# Antibody mutations at a CutA interface

The target was the divalent-cation tolerance protein CutA from Bacteroidota, and the binder was an antibody Fv. All structures here were predicted, and all binding changes were computed from them rather than measured.

Target sequence: MVLLHIVSNDVKQANQIADFLVENKLVLNAVFVEQVRTRKRGDNGNLLTENQTLIIGKTKALLFNDIDKKLRDRYGDKMPELYSVPIVNMDWQQADELVNETVSI

Starting design: VH: QVQLVQSGAEVKKPGASVKVSCKASGYSFIYDYMHWVRQAPGQGLEWMGRIVIATGETKYAPRLQDRVTMTRDTSTSTVYMELSSLRSEDTAVYYCARESFYGGGYFAYWGQGTTVTVSS VL: DVVMTQSPLSLPVTLGQPASISCKSSQSLDNPYTDDQLNWFQQRPGQSPRRLIYEVSNRASGVPDRFSGSGSGTDFTLKISRVEAEDVGVYYCMQSQYFPYTFGQGTRLEIK

Antibody residues carry H: or L: for the heavy or light chain, and unprefixed residues belong to CutA. Numbering runs sequentially along each chain.

The starting design sat against a mostly helical surface. In CDR-H3, H:Phe101 nestled among Phe20, Leu71, Arg74 and Tyr75, with a backbone hydrogen bond to Arg74, while H:Tyr102 rested on Asp73. In CDR-H1, H:Tyr31 touched Lys70, and H:Tyr33 hydrogen-bonded to Glu23 and Asn24. CDR-H2 placed H:Ala54 against Asn24 and H:Thr55 against Asn24 and Lys25. From CDR-L1, L:Tyr33 met Asn15, and L:Asp35 formed a salt bridge with Lys12. Each trial was built on and compared with the parent sequence, meaning the best design so far.

Trial 1. H:Tyr33Asp + H:Tyr102Gln + L:Thr34Trp replaced the hydrogen-bond partner of Glu23 and Asn24, the ring on Asp73, and a threonine that grazed Lys12. The result was a large predicted loss, and the antibody could not be placed reliably. An aspartate facing Glu23 may have introduced repulsion, although the other mutations could also have contributed.

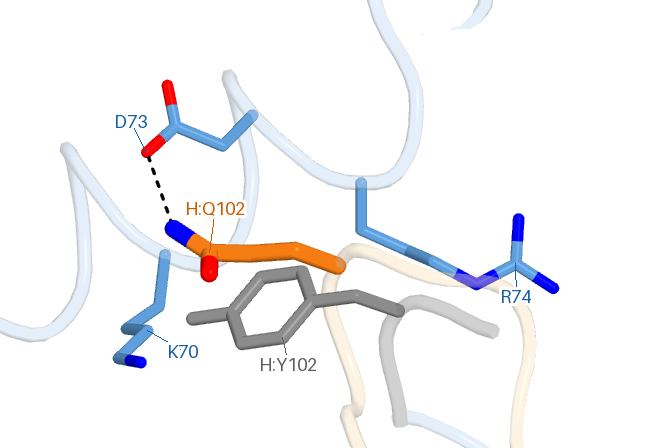
H:Tyr102Gln is shown with the old side chain in gray, the new one in orange, and CutA's Lys70, Asp73 and Arg74 in blue. The close-ups each come from a single predicted structure, whose polar contacts are dashed; some don't hold up in repeat predictions, and the text doesn't count them.

Trial 2. H:Arg50Phe + H:Phe101His + L:Tyr33Arg changed an arginine just reaching Glu23, the ring among Phe20, Leu71, Arg74 and Tyr75, and the tyrosine on Asn15. Computed binding went down sharply, leaving no dependable pose. Histidine is smaller and more polar than phenylalanine and plausibly suited those largely hydrophobic neighbours less well.

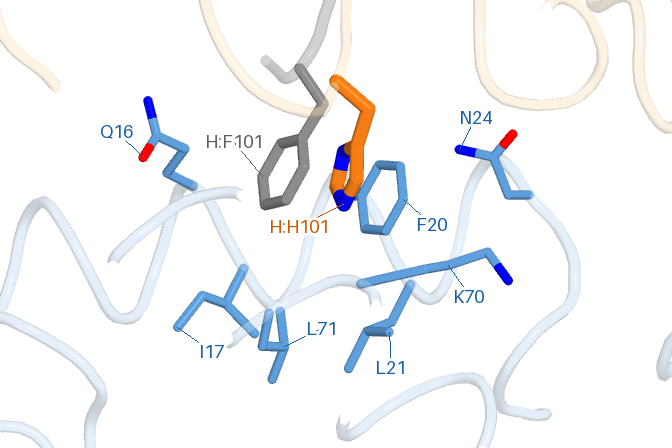
H:Phe101His is overlaid on the parent's pose near Phe20, Lys70 and Leu71.

Trial 3. In H:Ile30Thr + H:Val52Arg + H:Thr55Tyr, the outgoing isoleucine had no lasting contact, the valine brushed Glu23 and Asn24, and the threonine lay against Asn24 and Lys25. The variant scored far below the parent sequence, and its placement was uncertain. Two much larger side chains may have crowded CDR-H2 against the target.

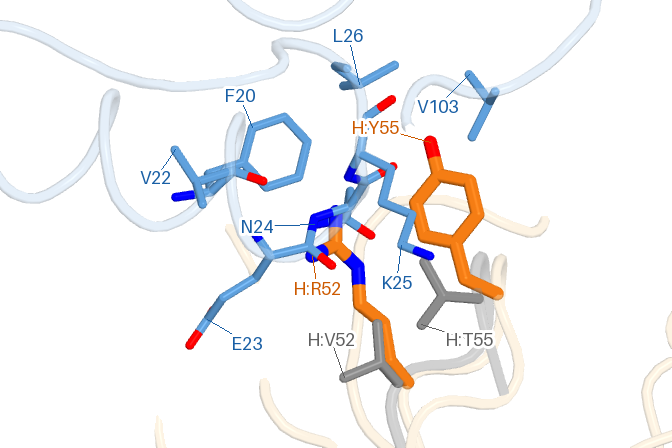
H:Thr55Tyr and H:Val52Arg are overlaid on the parent's pose beside Glu23, Asn24 and Lys25.

Trial 4. H:Ala54Gln + H:Thr55Glu + H:Phe101Leu lengthened two small residues by Asn24 and Lys25 and removed the ring beside Phe20 and Tyr75. This was predicted to impair binding severely, and no convincing complex emerged. Glutamate might have paired with Lys25, but any such benefit was perhaps outweighed by crowding or lost aromatic packing.

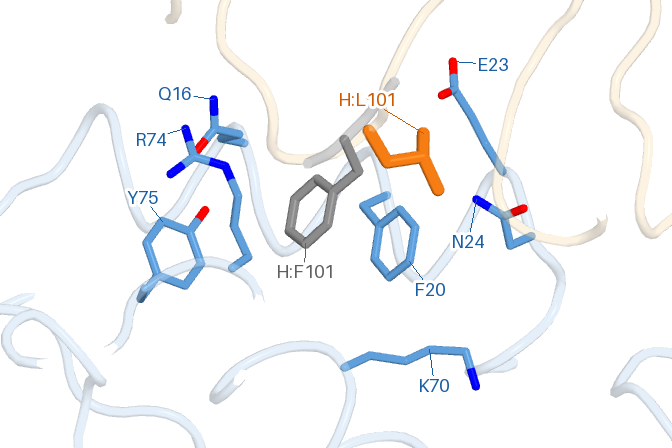
H:Phe101Leu is overlaid on the parent's pose among Phe20, Arg74 and Tyr75.

Trial 5. H:Phe101Tyr + L:Tyr33Arg + L:Asp35Gly added a hydroxyl to the ring by Phe20 and Leu71, replaced the tyrosine on Asn15, and removed the charge paired with Lys12. By the model, this variant was far less likely to bind, and it had no trustworthy pose. Burying a hydroxyl without a partner and giving up a salt bridge were both possible costs.

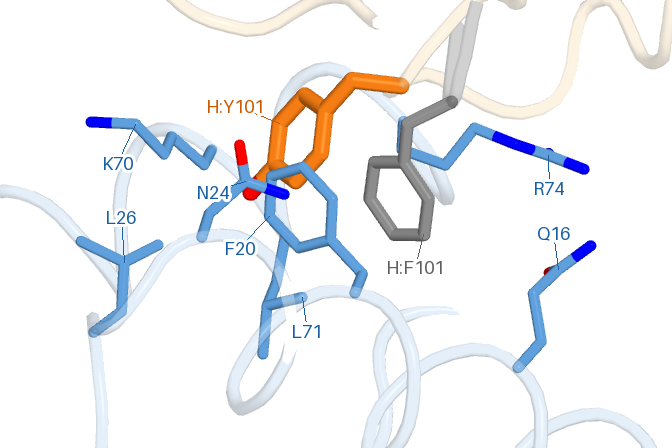
H:Phe101Tyr is overlaid on the parent's pose near Phe20, Leu71 and Arg74.

Trial 6. H:Thr55Lys + H:Phe101Gln + L:Tyr33Thr altered the threonine on Asn24 and Lys25, the ring beside Phe20, and the ring on Asn15. A large predicted loss followed, with the binding geometry unresolved. Glutamine probably could not replace a broad nonpolar surface, and the new lysine may have been repelled by Lys25.

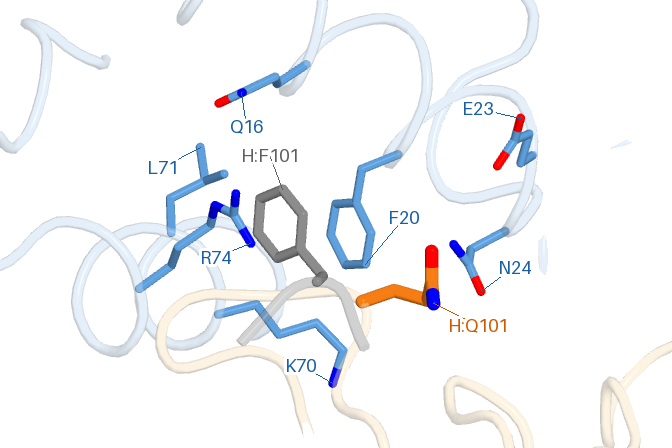
H:Phe101Gln appears with Phe20, Leu71 and Arg74.

Trial 7. H:Tyr31Gln + H:Tyr102Asp + L:Tyr33Met exchanged three tyrosines, which had touched Lys70, Asp73 and Asn15 respectively. Computed binding went down steeply. With no reliable structure, the reason could only be inferred: considerable aromatic surface was removed, and an acid was introduced next to the acidic Asp73.

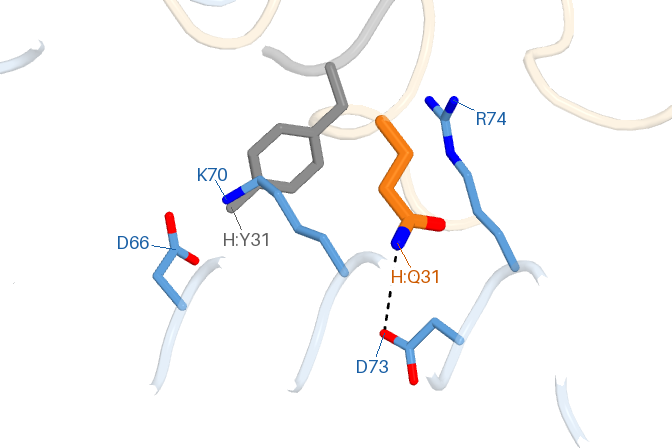
H:Tyr31Gln appears with Asp66, Lys70, Asp73 and Arg74.

Trial 8. H:Tyr102Thr + L:Tyr33Lys + L:Asp35Tyr replaced the rings on Asp73 and Asn15 and the aspartate paired with Lys12. The combination was predicted to improve binding and became the parent sequence. H:Thr102 lay against Lys70 and Asp73, while L:Lys33 only skimmed Val11, Lys12 and Asn15. L:Tyr35 spread across Asp10, Lys12, Gln13 and Gln16, hydrogen-bonding to Asp10 and the backbone of Gln13. Elsewhere, L:Glu55 gained a hydrogen bond to Gln16. Tyrosine can suit such a polar patch because its ring covers surface while its hydroxyl donates and accepts hydrogen bonds. Still, the gain could not be assigned to any one mutation.

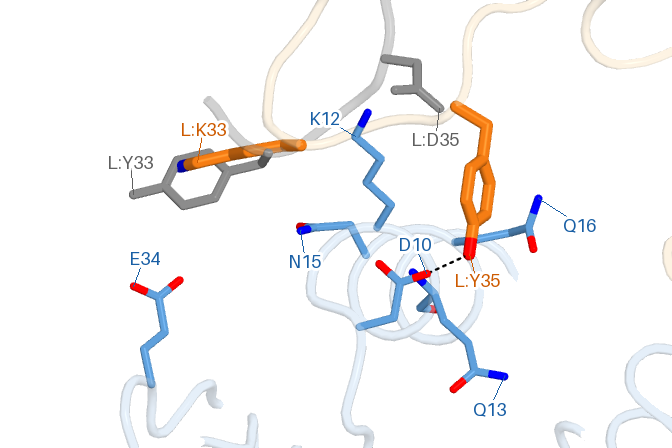
L:Asp35Tyr and L:Tyr33Lys appear with Asp10, Lys12, Gln13, Asn15 and Gln16.

Trial 9. H:Glu57Asp + H:Phe101Trp + L:Lys33Arg shortened an acid that brushed Lys25, enlarged the ring now touching Phe20, Lys70, Leu71, Arg74 and Tyr75, and swapped the lysine near Asn15. It scored far below the new parent sequence. H:Trp101 kept the old contacts and added Ile17, and L:Arg33 made a backbone hydrogen bond to Asn15 and a salt bridge with Asp19. L:Asn31 and L:Thr34 also gained contacts, but H:Asp57 had no stable partner and H:Tyr31 lost its hold on Phe20. The contacts did not explain so large a loss, though fitting the bulkier ring may have strained the interface.

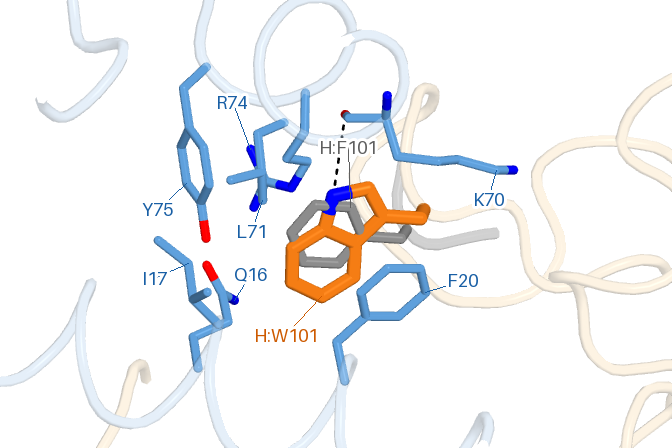
H:Phe101Trp is drawn among Ile17, Phe20, Leu71, Arg74 and Tyr75.

Trial 10. H:Tyr33Trp + H:Glu57Gln + L:Lys33His changed the tyrosine bonded to Glu23 and Asn24, along with residues lightly touching Lys25 and the Asn15 region. Computed binding went down. H:Trp33 still leaned on Glu23 but hydrogen-bonded only to Asn24. H:Gln57 made no lasting contact, L:His33 formed a backbone hydrogen bond to Asn15, and H:Tyr31 slipped off Phe20. Losing the bond between the tyrosine hydroxyl and Glu23 was one plausible cost.

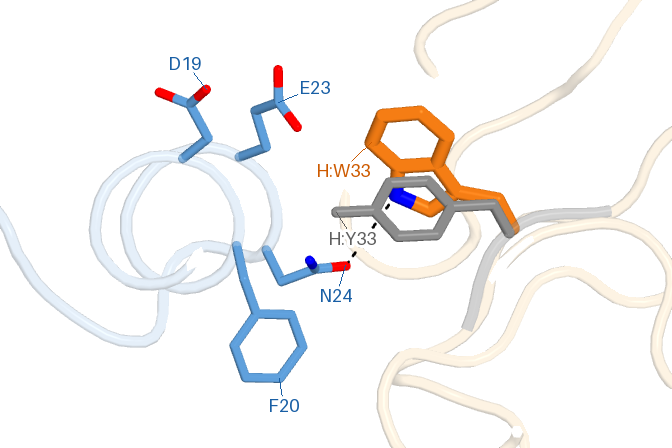
H:Tyr33Trp is drawn beside Asp19, Phe20, Glu23 and Asn24.

Trial 11. H:Tyr33Gln + H:Phe101Ile + H:Thr102Ile replaced the partner of Glu23 and Asn24, the ring in the Phe20 patch, and the threonine on Lys70 and Asp73. The model judged this variant less likely to bind. H:Gln33 scarcely reached Glu23 and Asn24, and H:Ile101 retained only Arg74. H:Ile102 instead met Gln16, Phe20, Leu71 and Arg74, taking over the backbone hydrogen bond, while H:Tyr31 lost Phe20 and Lys70. CDR-H3 seemed to have shifted, keeping a nonpolar side chain in the patch at the expense of CDR-H1 packing.

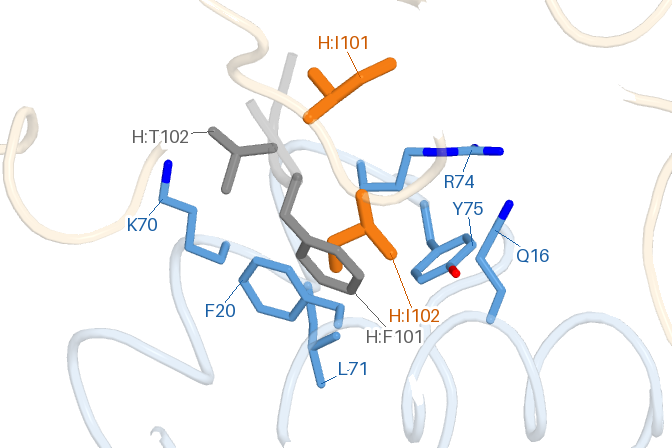
H:Thr102Ile and H:Phe101Ile appear near Phe20, Leu71 and Arg74, with the parent overlaid on the variant's pose.

Trial 12. H:Tyr31Lys + H:Ala54Val + H:Phe101Tyr removed a tyrosine that by now touched Phe20, Asn24, Leu26, Asp66 and Lys70 and hydrogen-bonded to Asp66. It also enlarged an alanine grazing Asn24 and Val103 and added a hydroxyl to the ring by Leu71. The predicted loss was large, and no pose could be trusted. A flexible, charged lysine probably substituted poorly for a ring spanning both polar and nonpolar surface, though the added hydroxyl was also suspect.

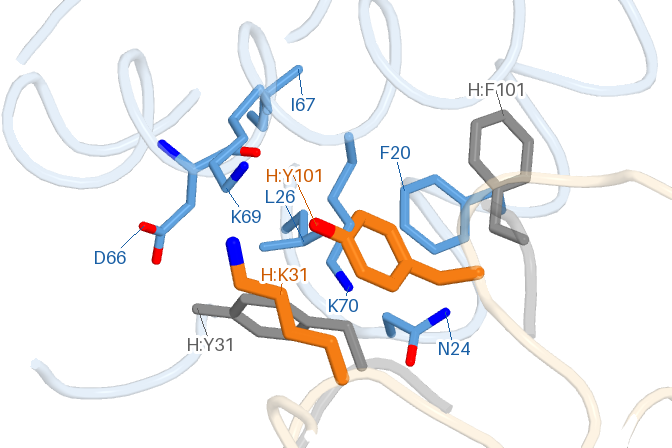
H:Tyr31Lys and H:Phe101Tyr are overlaid on the parent's pose near Phe20, Leu26, Asp66 and Lys70.

Trial 13. H:Gly104Asp + L:Lys33Tyr + L:Tyr35Asp changed a glycine just reaching Arg74 and restored the original light chain, removing the lysine near Asn15 and the tyrosine bonded to Asp10 and Gln13. Computed binding was essentially unchanged, and the parent sequence was kept. L:Tyr33 returned to Asn15 and L:Asp35 to its salt bridge with Lys12, while H:Asp104 found no steady partner. H:Arg50 gained a salt bridge with Glu23, and L:Glu55 lost its bond to Gln16. This suggested that H:Tyr102Thr had mattered in trial 8, unless H:Gly104Asp indirectly offset a light-chain loss.

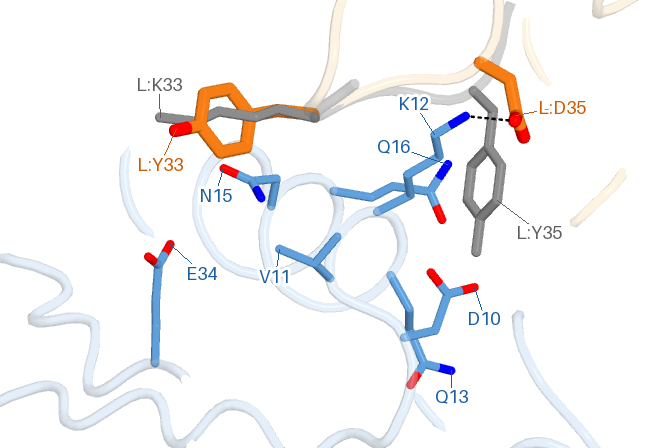
L:Tyr35Asp and L:Lys33Tyr are drawn with Asp10, Lys12, Gln13 and Asn15.

Trial 14. H:Val52His + H:Phe101Ala + L:Tyr35Leu enlarged the valine skimming Glu23 and Asn24, cut the ring beside Phe20 to a methyl group, and replaced the tyrosine bonded to Asp10 and Gln13. These mutations were predicted to impair binding greatly, and gave no credible placement. Alanine likely left the hydrophobic patch unfilled, and leucine had no hydroxyl to offer.

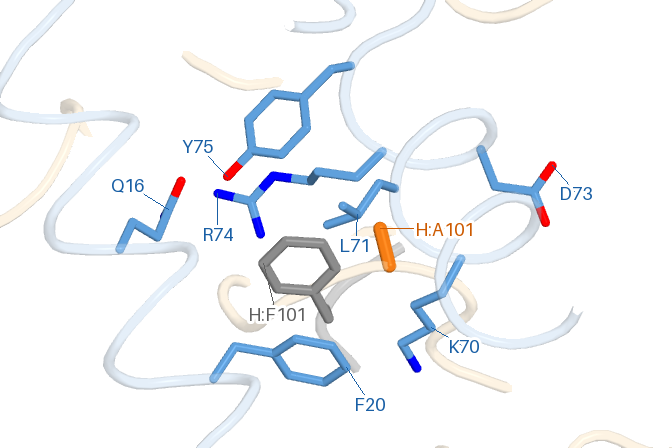
H:Phe101Ala is drawn among Phe20, Leu71, Arg74 and Tyr75.

Trial 15. H:Phe101Tyr + H:Thr102His + L:Tyr35Glu altered the ring in the Phe20 patch, the threonine on Lys70 and Asp73, and the tyrosine covering Asp10, Lys12, Gln13 and Gln16. The variant scored far below the parent sequence and lacked a well-defined pose. Since an acid at L:35 had been tolerated in trial 13, the CDR-H3 mutations seemed the likelier cause.

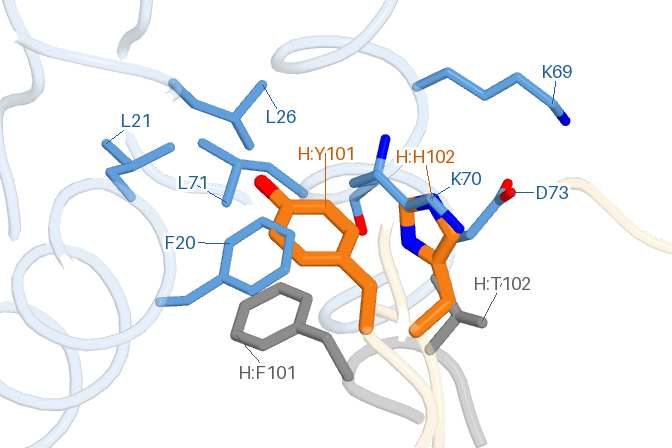
H:Phe101Tyr and H:Thr102His are overlaid on the parent's pose near Phe20, Lys70, Leu71 and Asp73.

Trial 16. H:Thr55Val + H:Gly103Pro + H:Tyr106Leu replaced the threonine on Lys25 and two CDR-H3 residues with no consistent target contact. Computed binding went up, and all three mutations entered the parent sequence. H:Val55 stayed against Lys25, H:Pro103 met Arg74, and H:Leu106 remained without a partner. H:Phe101 gained Gln16 but lost Leu71 and its backbone bond to Arg74, and H:Thr102 left Lys70. Proline may have stiffened the loop, while valine, shaped like threonine but nonpolar, may have suited the hydrocarbon stem of Lys25. The separate contributions were not tested.

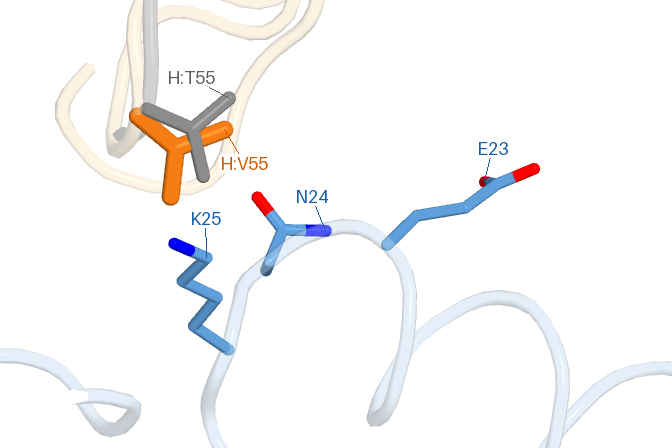
H:Thr55Val is drawn beside Glu23, Asn24 and Lys25.

The trial 16 design was the best overall, a large predicted gain over the start, with an interface modelled at moderate confidence. It carried H:Thr55Val + H:Tyr102Thr + H:Gly103Pro + H:Tyr106Leu + L:Tyr33Lys + L:Asp35Tyr.

Final design: VH: QVQLVQSGAEVKKPGASVKVSCKASGYSFIYDYMHWVRQAPGQGLEWMGRIVIAVGETKYAPRLQDRVTMTRDTSTSTVYMELSSLRSEDTAVYYCARESFTPGGLFAYWGQGTTVTVSS VL: DVVMTQSPLSLPVTLGQPASISCKSSQSLDNPKTYDQLNWFQQRPGQSPRRLIYEVSNRASGVPDRFSGSGSGTDFTLKISRVEAEDVGVYYCMQSQYFPYTFGQGTRLEIK

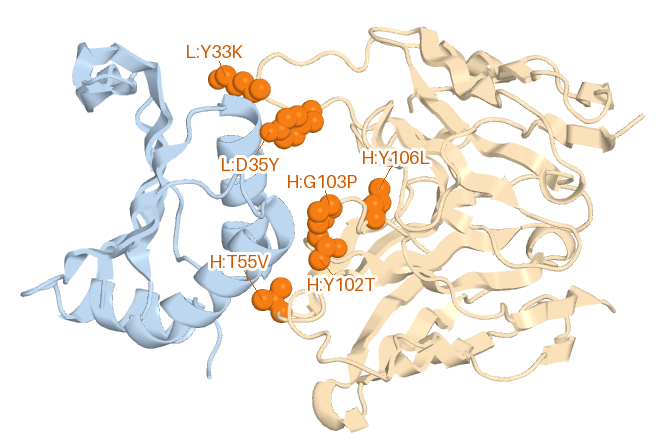
The final complex shows CutA in pale blue and the antibody in pale orange, with side chains that differ from the start as orange spheres.

Overall, the predictions favored an aromatic heavy-chain core. In the final model, H:Phe101 lay against Gln16, Phe20, Lys70, Arg74 and Tyr75. H:Tyr31 covered the adjoining surface around Phe20 and Leu26 and hydrogen-bonded to Asp66. H:Tyr33 bonded to Glu23 and Asn24, supported by a salt bridge from H:Arg50 to Glu23.

Around that core, the model preferred compact side chains: H:Val52 on Asn24, H:Val55 on Lys25, threonine at H:102 and H:Pro103 on Arg74. The light chain supplied polar partners, with L:Tyr35 bonding to Asp10 and Gln13, L:Lys33 pairing with Glu34, and L:Glu55 with Arg74. Tyrosine at L:33 with aspartate at L:35 also appeared workable.

Because mutations always came in groups, the cautions remained inferences. Every variant that replaced H:Phe101, whether with something smaller, larger or more polar, was a predicted loss, as was every one that replaced H:Tyr31 or H:Tyr33. The predictions therefore favored keeping those rings while avoiding added bulk in CDR-H2 and acids facing Glu23 or Asp73.